# A minibinder against ribosomal protein S2

An arginine projected from a strand of ribosomal protein S2 from Histionidae, placing a positive charge beside a surface rich in leucine and isoleucine. A helical minibinder of 94 residues lay across this site. All structures and binding outcomes described here came from computation rather than measurement.

Target sequence: MNNILKEKTSLAIMLRNGVHIGHHVNKWNSETGPYLLGQRGNIHIIDLEKTLFLLRKTLSFVSELSSRGGSILFISTMYDFSNIVEENAKKCGQPYVNRRWIGGLLTNFTHIKKKLRNPKGCSEKFIFSTQGIRNMERLPSAIFIVGVNNCRTALLEASKLNIPTIAIVDSNTSIQDITYPIPGNDDSILAVNLYCQLISNAILSGSYNSKY

Starting binder: MSEEEFRRAFIDVMIDVAEEMIEELRRNPGRWNREEILDAIAILLLFKRYLGDVGRPDLSEFAEEAARLARRSPEAFLRLLERTLERVREARRR

The binder's first helix covered target Leu11, Leu48, Leu52 and Phe53. Its second crossed target Leu15, His20 and Leu37, and its third met the target arginine, Arg40. Every swap was made in the binder, and each variant was compared with the working design, the best one so far.

## The first helix and the rim

Val13Leu/Val17Trp was far inferior by the score. Both valines had rested against target Leu11, with Val13 also meeting target Lys8. The variant could not be placed reliably on the target. Larger side chains may have crowded this face of the first helix, but neither swap was tested alone.

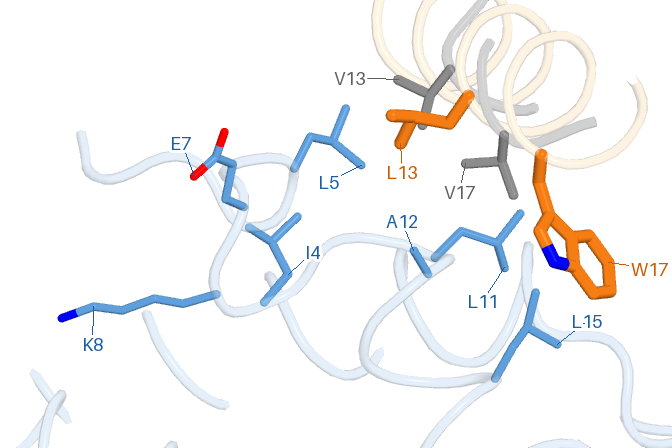
Val13Leu/Val17Trp is shown near target Lys8, Leu11 and Ala12, with old side chains gray, new ones orange and target residues blue. Only one of the repeated predictions is pictured each time, with dashes for its possible hydrogen bonds; the text goes by what most predictions agree on, which may be fewer bonds.

Asp16Asn/Arg34Glu was predicted to boost binding and became the working design. Binder Asp16 had leaned on target Lys8, which the asparagine only grazed. On the second helix, Arg34 had lacked a steady partner, whereas Glu34 formed a salt bridge with target Arg40. Binder Val17 also gained contact with target Ala12. The complementary charge was a plausible source of the gain, though it was not isolated.

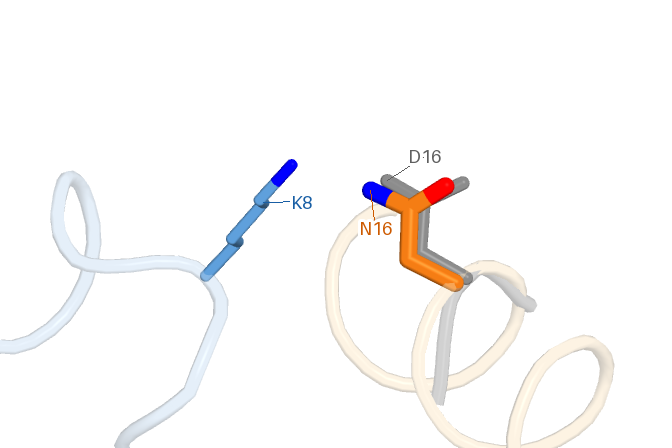
Asp16Asn is shown beside target Lys8.

Glu35Arg was far superior by the score and was carried forward. The glutamate had made no lasting contact from the second helix. The arginine hydrogen-bonded to the backbone of target Leu15 and Arg16 and lay against target Ile21. Arginine can donate hydrogen bonds to backbone carbonyls, as glutamate cannot, which probably explained the advantage. Binder Asp39 meanwhile lost its packing against target Leu15.

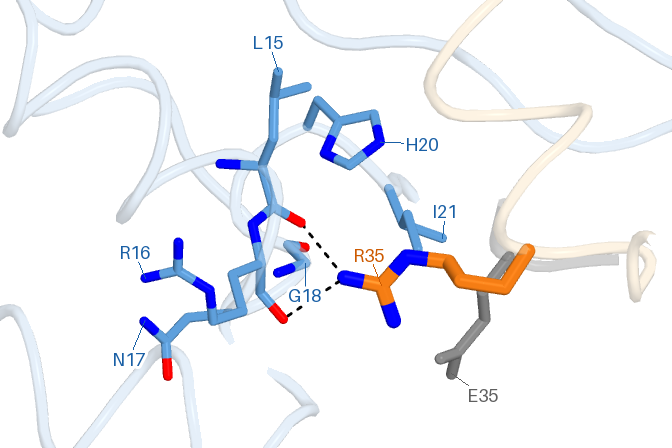
Glu35Arg appears with target Leu15, Arg16, His20 and Ile21.

## Along the second helix

Glu20Ser/Ala42Arg was predicted to diminish binding sharply. Binder Glu20 had only brushed target Lys8, while Ala42 had sat just within reach of target Leu15, His20, Leu37 and Ile45. No dependable arrangement emerged for the variant. A long, charged side chain may have fitted poorly in that largely nonpolar space, although the serine could also have contributed.

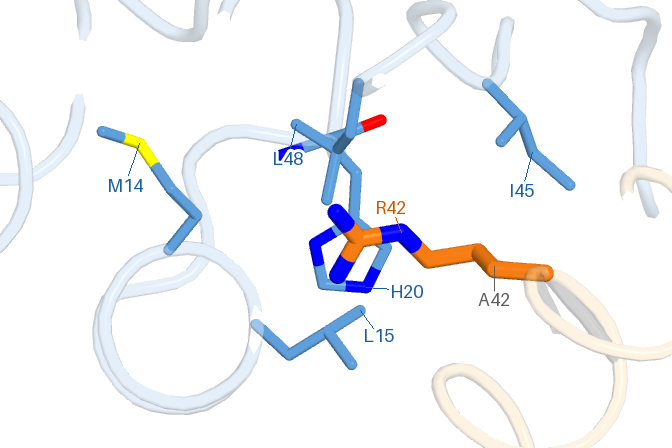
Ala42Arg is laid onto the earlier design's pose, near target Leu15, His20, Ile45 and Leu48.

Ala42His alone was inferior by the score. Histidine pressed against the target residues that alanine had skimmed and hydrogen-bonded to the backbone of target Ile46 and Leu48. However, binder Val13 and Met14 both lost contact with target Leu11. Together with the arginine variant, this suggested that bulk at binder position 42 disturbed the wider fit, even when it added local contacts.

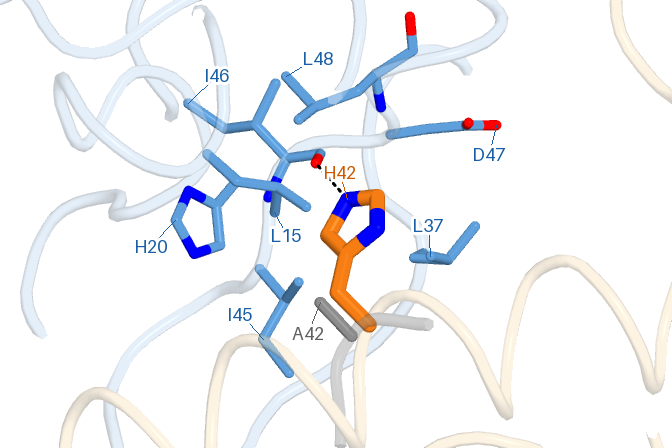
Ala42His is drawn among target Leu15, His20, Leu37, Ile45, Ile46 and Leu48.

Asn16Tyr/Arg49Leu was far inferior by the score. Binder Asn16 had touched target Lys8, and binder Arg49 had formed salt bridges with target Asp47 and Glu49. The variant's placement was too uncertain to assign contacts. Leucine could not pair with those acids, a likely cost that remained inseparable from the effect of the tyrosine.

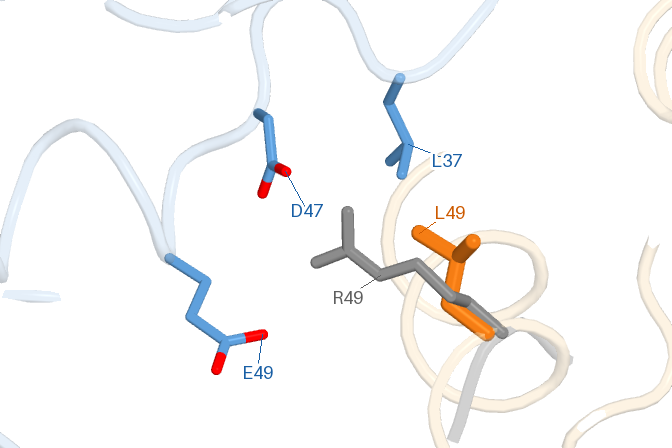
Arg49Leu is overlaid on the earlier design's pose, beside target Leu37, Asp47 and Glu49.

Glu34Asp/Arg35Met was predicted to diminish binding greatly. The shorter Asp34 kept its charge but lost the salt bridge to target Arg40. Met35 still lay against target Ile21, yet its side chain could not donate hydrogen bonds to the target backbone. Reach and hydrogen bonding may both have mattered at this end of the helix.

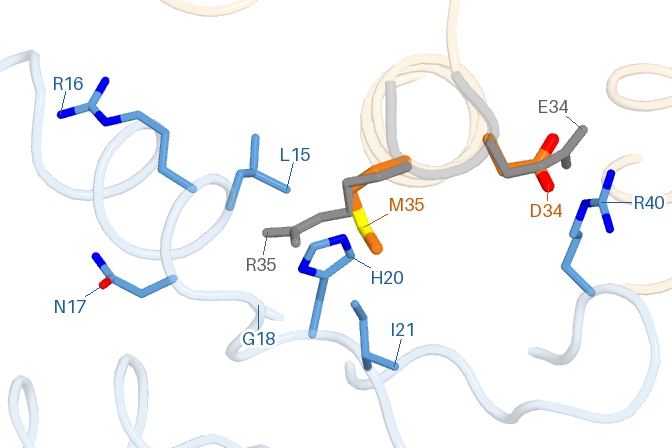
Glu34Asp/Arg35Met appears with target Leu15, Arg16, Ile21 and Arg40.

## The leucine patch and the histidine loop

By the score, Phe6Lys/Asp39Leu was far inferior. Binder Phe6 had covered target Leu52 and Phe53, whereas lysine merely grazed the latter. Leu39 exchanged the aspartate's hydrogen bond to target His20 for packing against target Leu15. Binder Arg35 also lost its contacts with target Leu15 and Ile21, so the disruption apparently spread beyond the swapped positions.

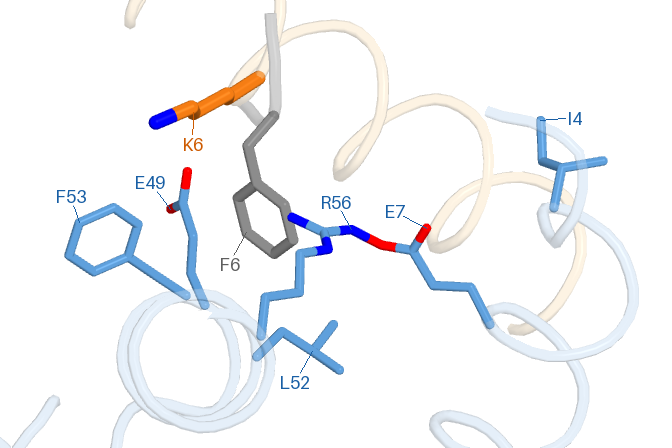
Phe6Lys is shown near target Leu52, Phe53 and Arg56.

Phe10His/Asp39His was predicted to diminish binding severely. Binder Phe10 had nestled among target Leu11, Leu48, Glu49 and Leu52. The more polar His10 hydrogen-bonded to target Glu7 but gave up target Leu48 and Glu49. His39 lost the bond to target His20, and binder Arg35 shed the same contacts as before. New interactions, including a salt bridge from binder Glu20 to target Arg16, evidently did not compensate.

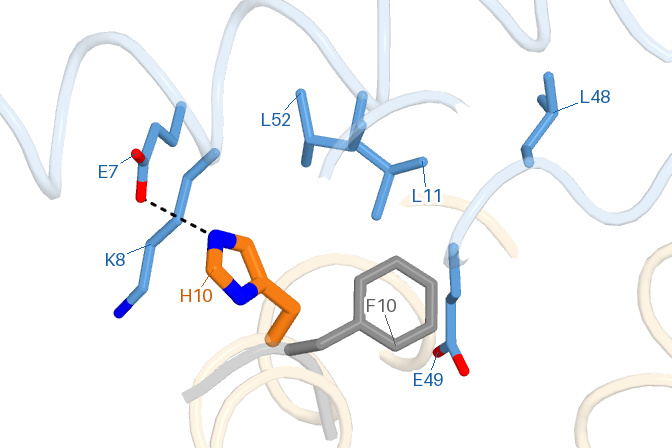
Phe10His is drawn with target Glu7, Leu11, Leu48 and Leu52.

## The edges of the leucine patch

Val13Asp/Arg49Lys was superior by the score and became the working design. Like valine, Asp13 touched target Leu11, but it also hydrogen-bonded to the backbone of target Ser10 and Leu11. These residues began a helix, where exposed amide groups generally suit a carboxylate. Lys49 preserved the salt bridges to target Asp47 and Glu49 and added packing against target Leu37. Either swap, or both, could have supplied the gain.

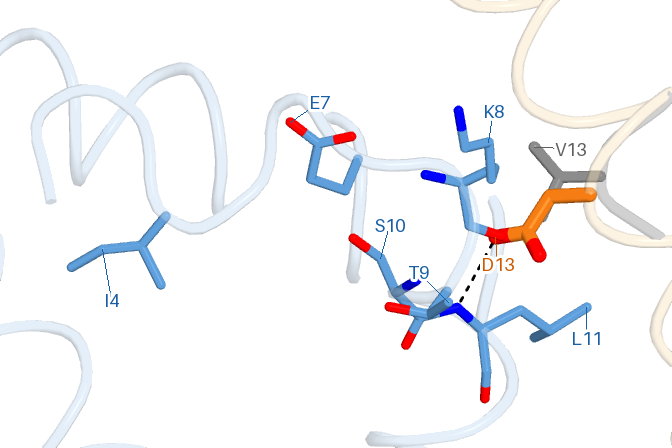
Val13Asp is shown beside target Thr9, Ser10 and Leu11.

Glu3Ala left predicted binding about unchanged and was not kept. Binder Glu3 had rested on target Phe53, which alanine scarcely reached. This contact near the tip of the first helix therefore seemed to contribute little.

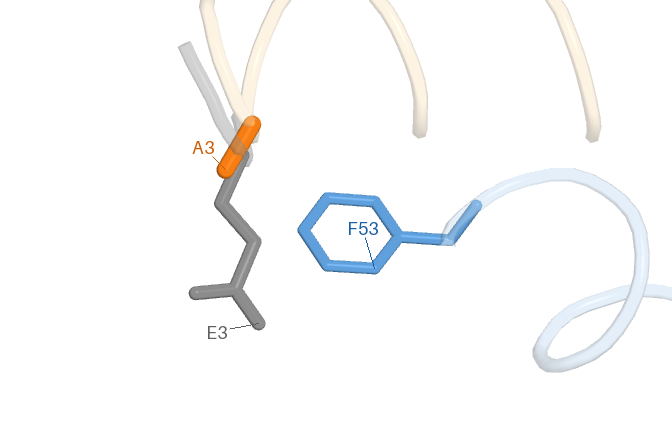
Glu3Ala appears next to target Phe53.

## The strands and their surroundings

Asn16Glu/Leu46Val was predicted to diminish binding. Binder Asn16 by then had no steady partner, and Glu16 gained a salt bridge with target Lys8. The shorter Val46, however, nearly lost the leucine's contact with target Leu37, and binder Asp13 lost its hydrogen bond to target Leu11. These losses may have outweighed the new charge pair.

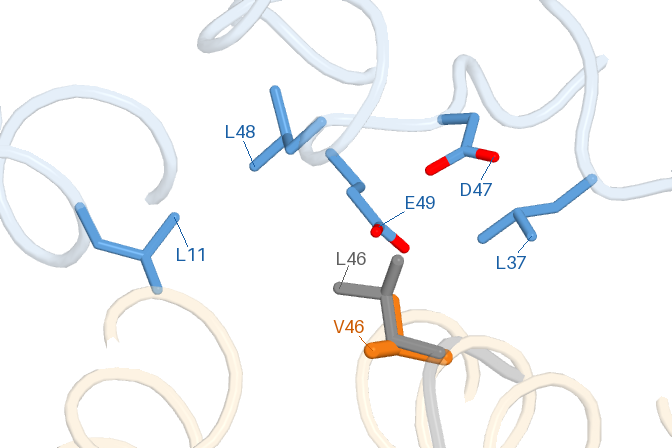
Leu46Val is drawn near target Leu11, Leu37 and Leu48.

Leu38Arg/Leu45Ile was far inferior by the score. Binder Leu38 had fitted against target Ile21, Ile43 and Ile45, of which arginine retained only Ile21. The binder's new isoleucine kept target Leu37 but lost target Ile45, and binder Arg35 slipped off target Ile21. Added charge and altered branching probably left this nonpolar cluster less well covered.

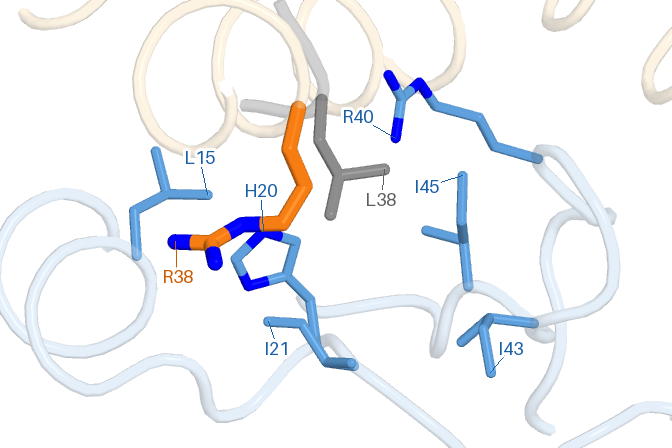
Leu38Arg is shown among target Ile21, Arg40, Ile43 and Ile45.

Ile43Glu/Ser60Ala was predicted to diminish binding. Binder Ile43 had made a hydrophobic contact with target Leu15, which the glutamate only skimmed. On the third helix, Ala60 lacked the hydroxyl through which serine had bonded to the backbone of target Gln39. Either loss could have accounted for the decline.

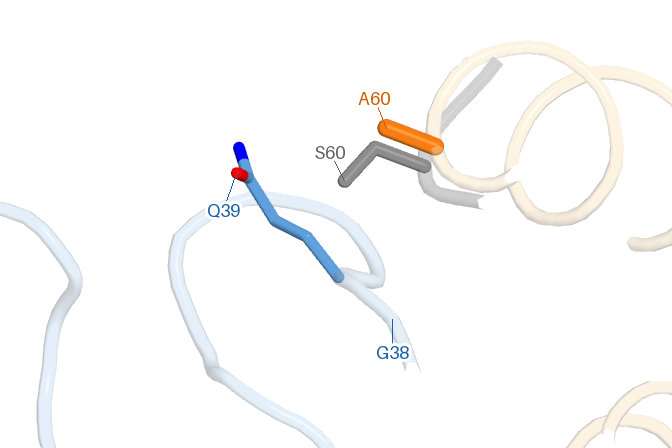
Ser60Ala appears beside target Gly38 and Gln39.

## The aromatic face

Phe10Asn/Asp39Thr proved far inferior by the score. The small, polar Asn10 made no steady contact where phenylalanine had joined target Leu11, Leu48 and Leu52. Thr39 kept the hydrogen bond to target His20 and added contact with target Leu15. The missing ring was thus the likelier cause, although the threonine could not be cleared.

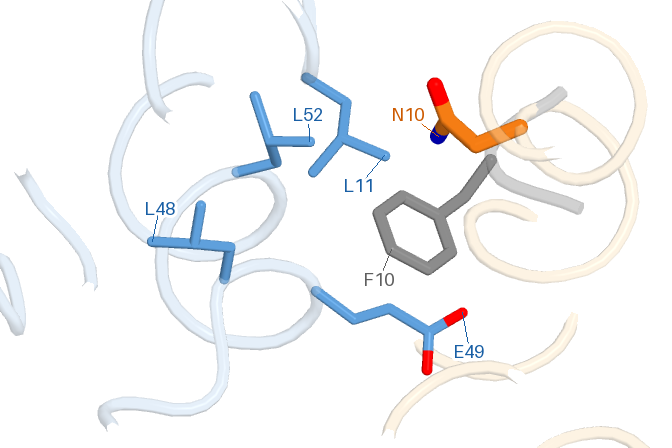
Phe10Asn is drawn with target Leu11, Leu48, Glu49 and Leu52.

## The binder's loop and the arginine site

Asp58Ser was about level by the score, and the working design stood. Asp58, in the loop before the third helix, had touched target Gly38, while serine found no stable partner. That contact appeared dispensable.

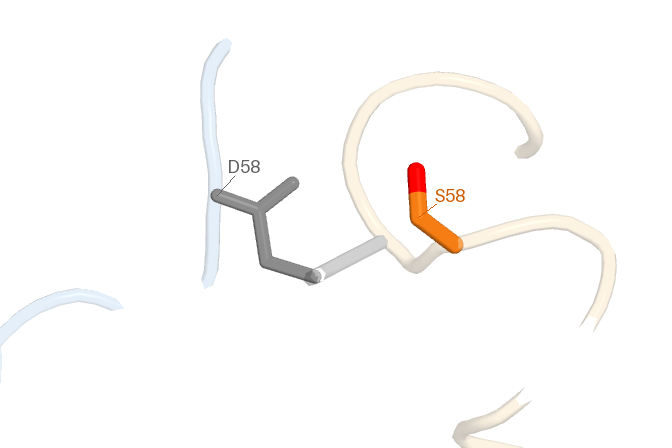
Asp58Ser is shown with the old binder laid onto the new pose and no target residue close enough to draw.

Ile41Lys/Arg71Lys was predicted to diminish binding. Lys71 no longer held a positive charge near target Arg40 as Arg71 had, but Lys41 lay against that arginine, which isoleucine had only brushed. Binder Glu34 lost its salt bridge to target Arg40, binder Glu64 lost its packing there, and binder Ser60 lost its bond to target Gln39. The newly placed charge may have unsettled this network.

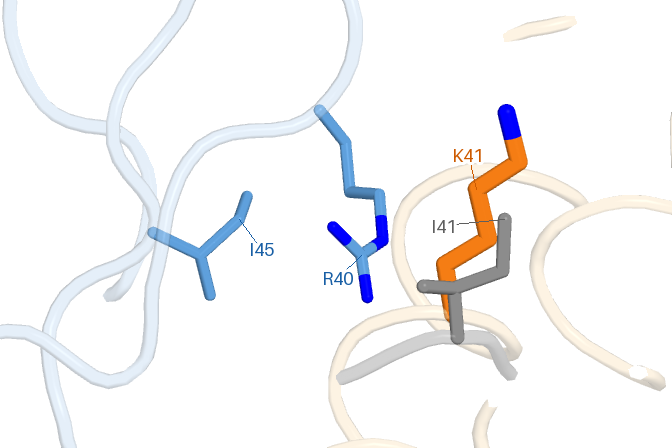
Ile41Lys appears with target Arg40 and Ile45.

## The whole interface

The best design carried Val13Asp/Asp16Asn/Arg34Glu/Glu35Arg/Arg49Lys. It was far superior to the start by the score, and its interface was predicted with confidence.

Final binder: MSEEEFRRAFIDDMINVAEEMIEELRRNPGRWNEREILDAIAILLLFKKYLGDVGRPDLSEFAEEAARLARRSPEAFLRLLERTLERVREARRR

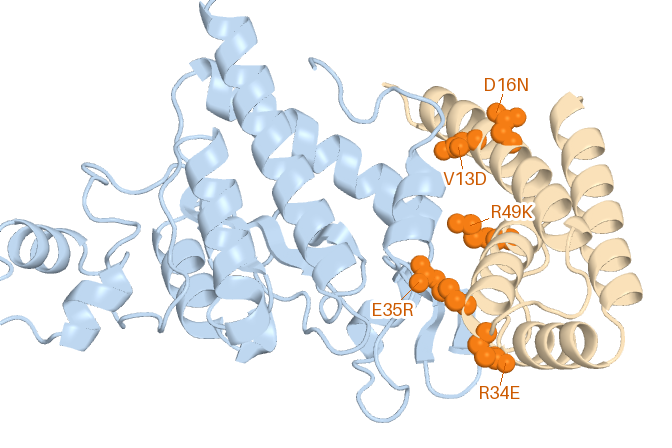
The final complex is shown with the target pale blue, the binder pale orange and side chains that differ from the start as orange spheres.

The predictions favored a binder with a hydrophobic center. Binder Phe6 and Phe10 covered the target's leucine patch, binder Leu38 met its isoleucine cluster, binder Ile43 met target Leu15, and binder Leu45 and Leu46 met target Leu37. Binder position 42 fared best as a small alanine.

Around that center, they favored polar side chains with specific partners. Arginine at binder position 35, bonding to the target backbone, was the only gain traced to a single swap. Paired swaps gave less direct support for binder Asp13 at the start of a target helix, Glu34 opposite target Arg40, Asp39 beside target His20, Lys49 at the target's acidic pair, and Ser60 against the backbone of target Gln39.

The predictions disfavored variants that added bulk at binder position 42 or at 13 and 17 together, put polar groups in place of the central hydrophobic residues, or brought new positive charge toward target Arg40. An added contact was no guarantee of better predicted binding when established ones were lost elsewhere.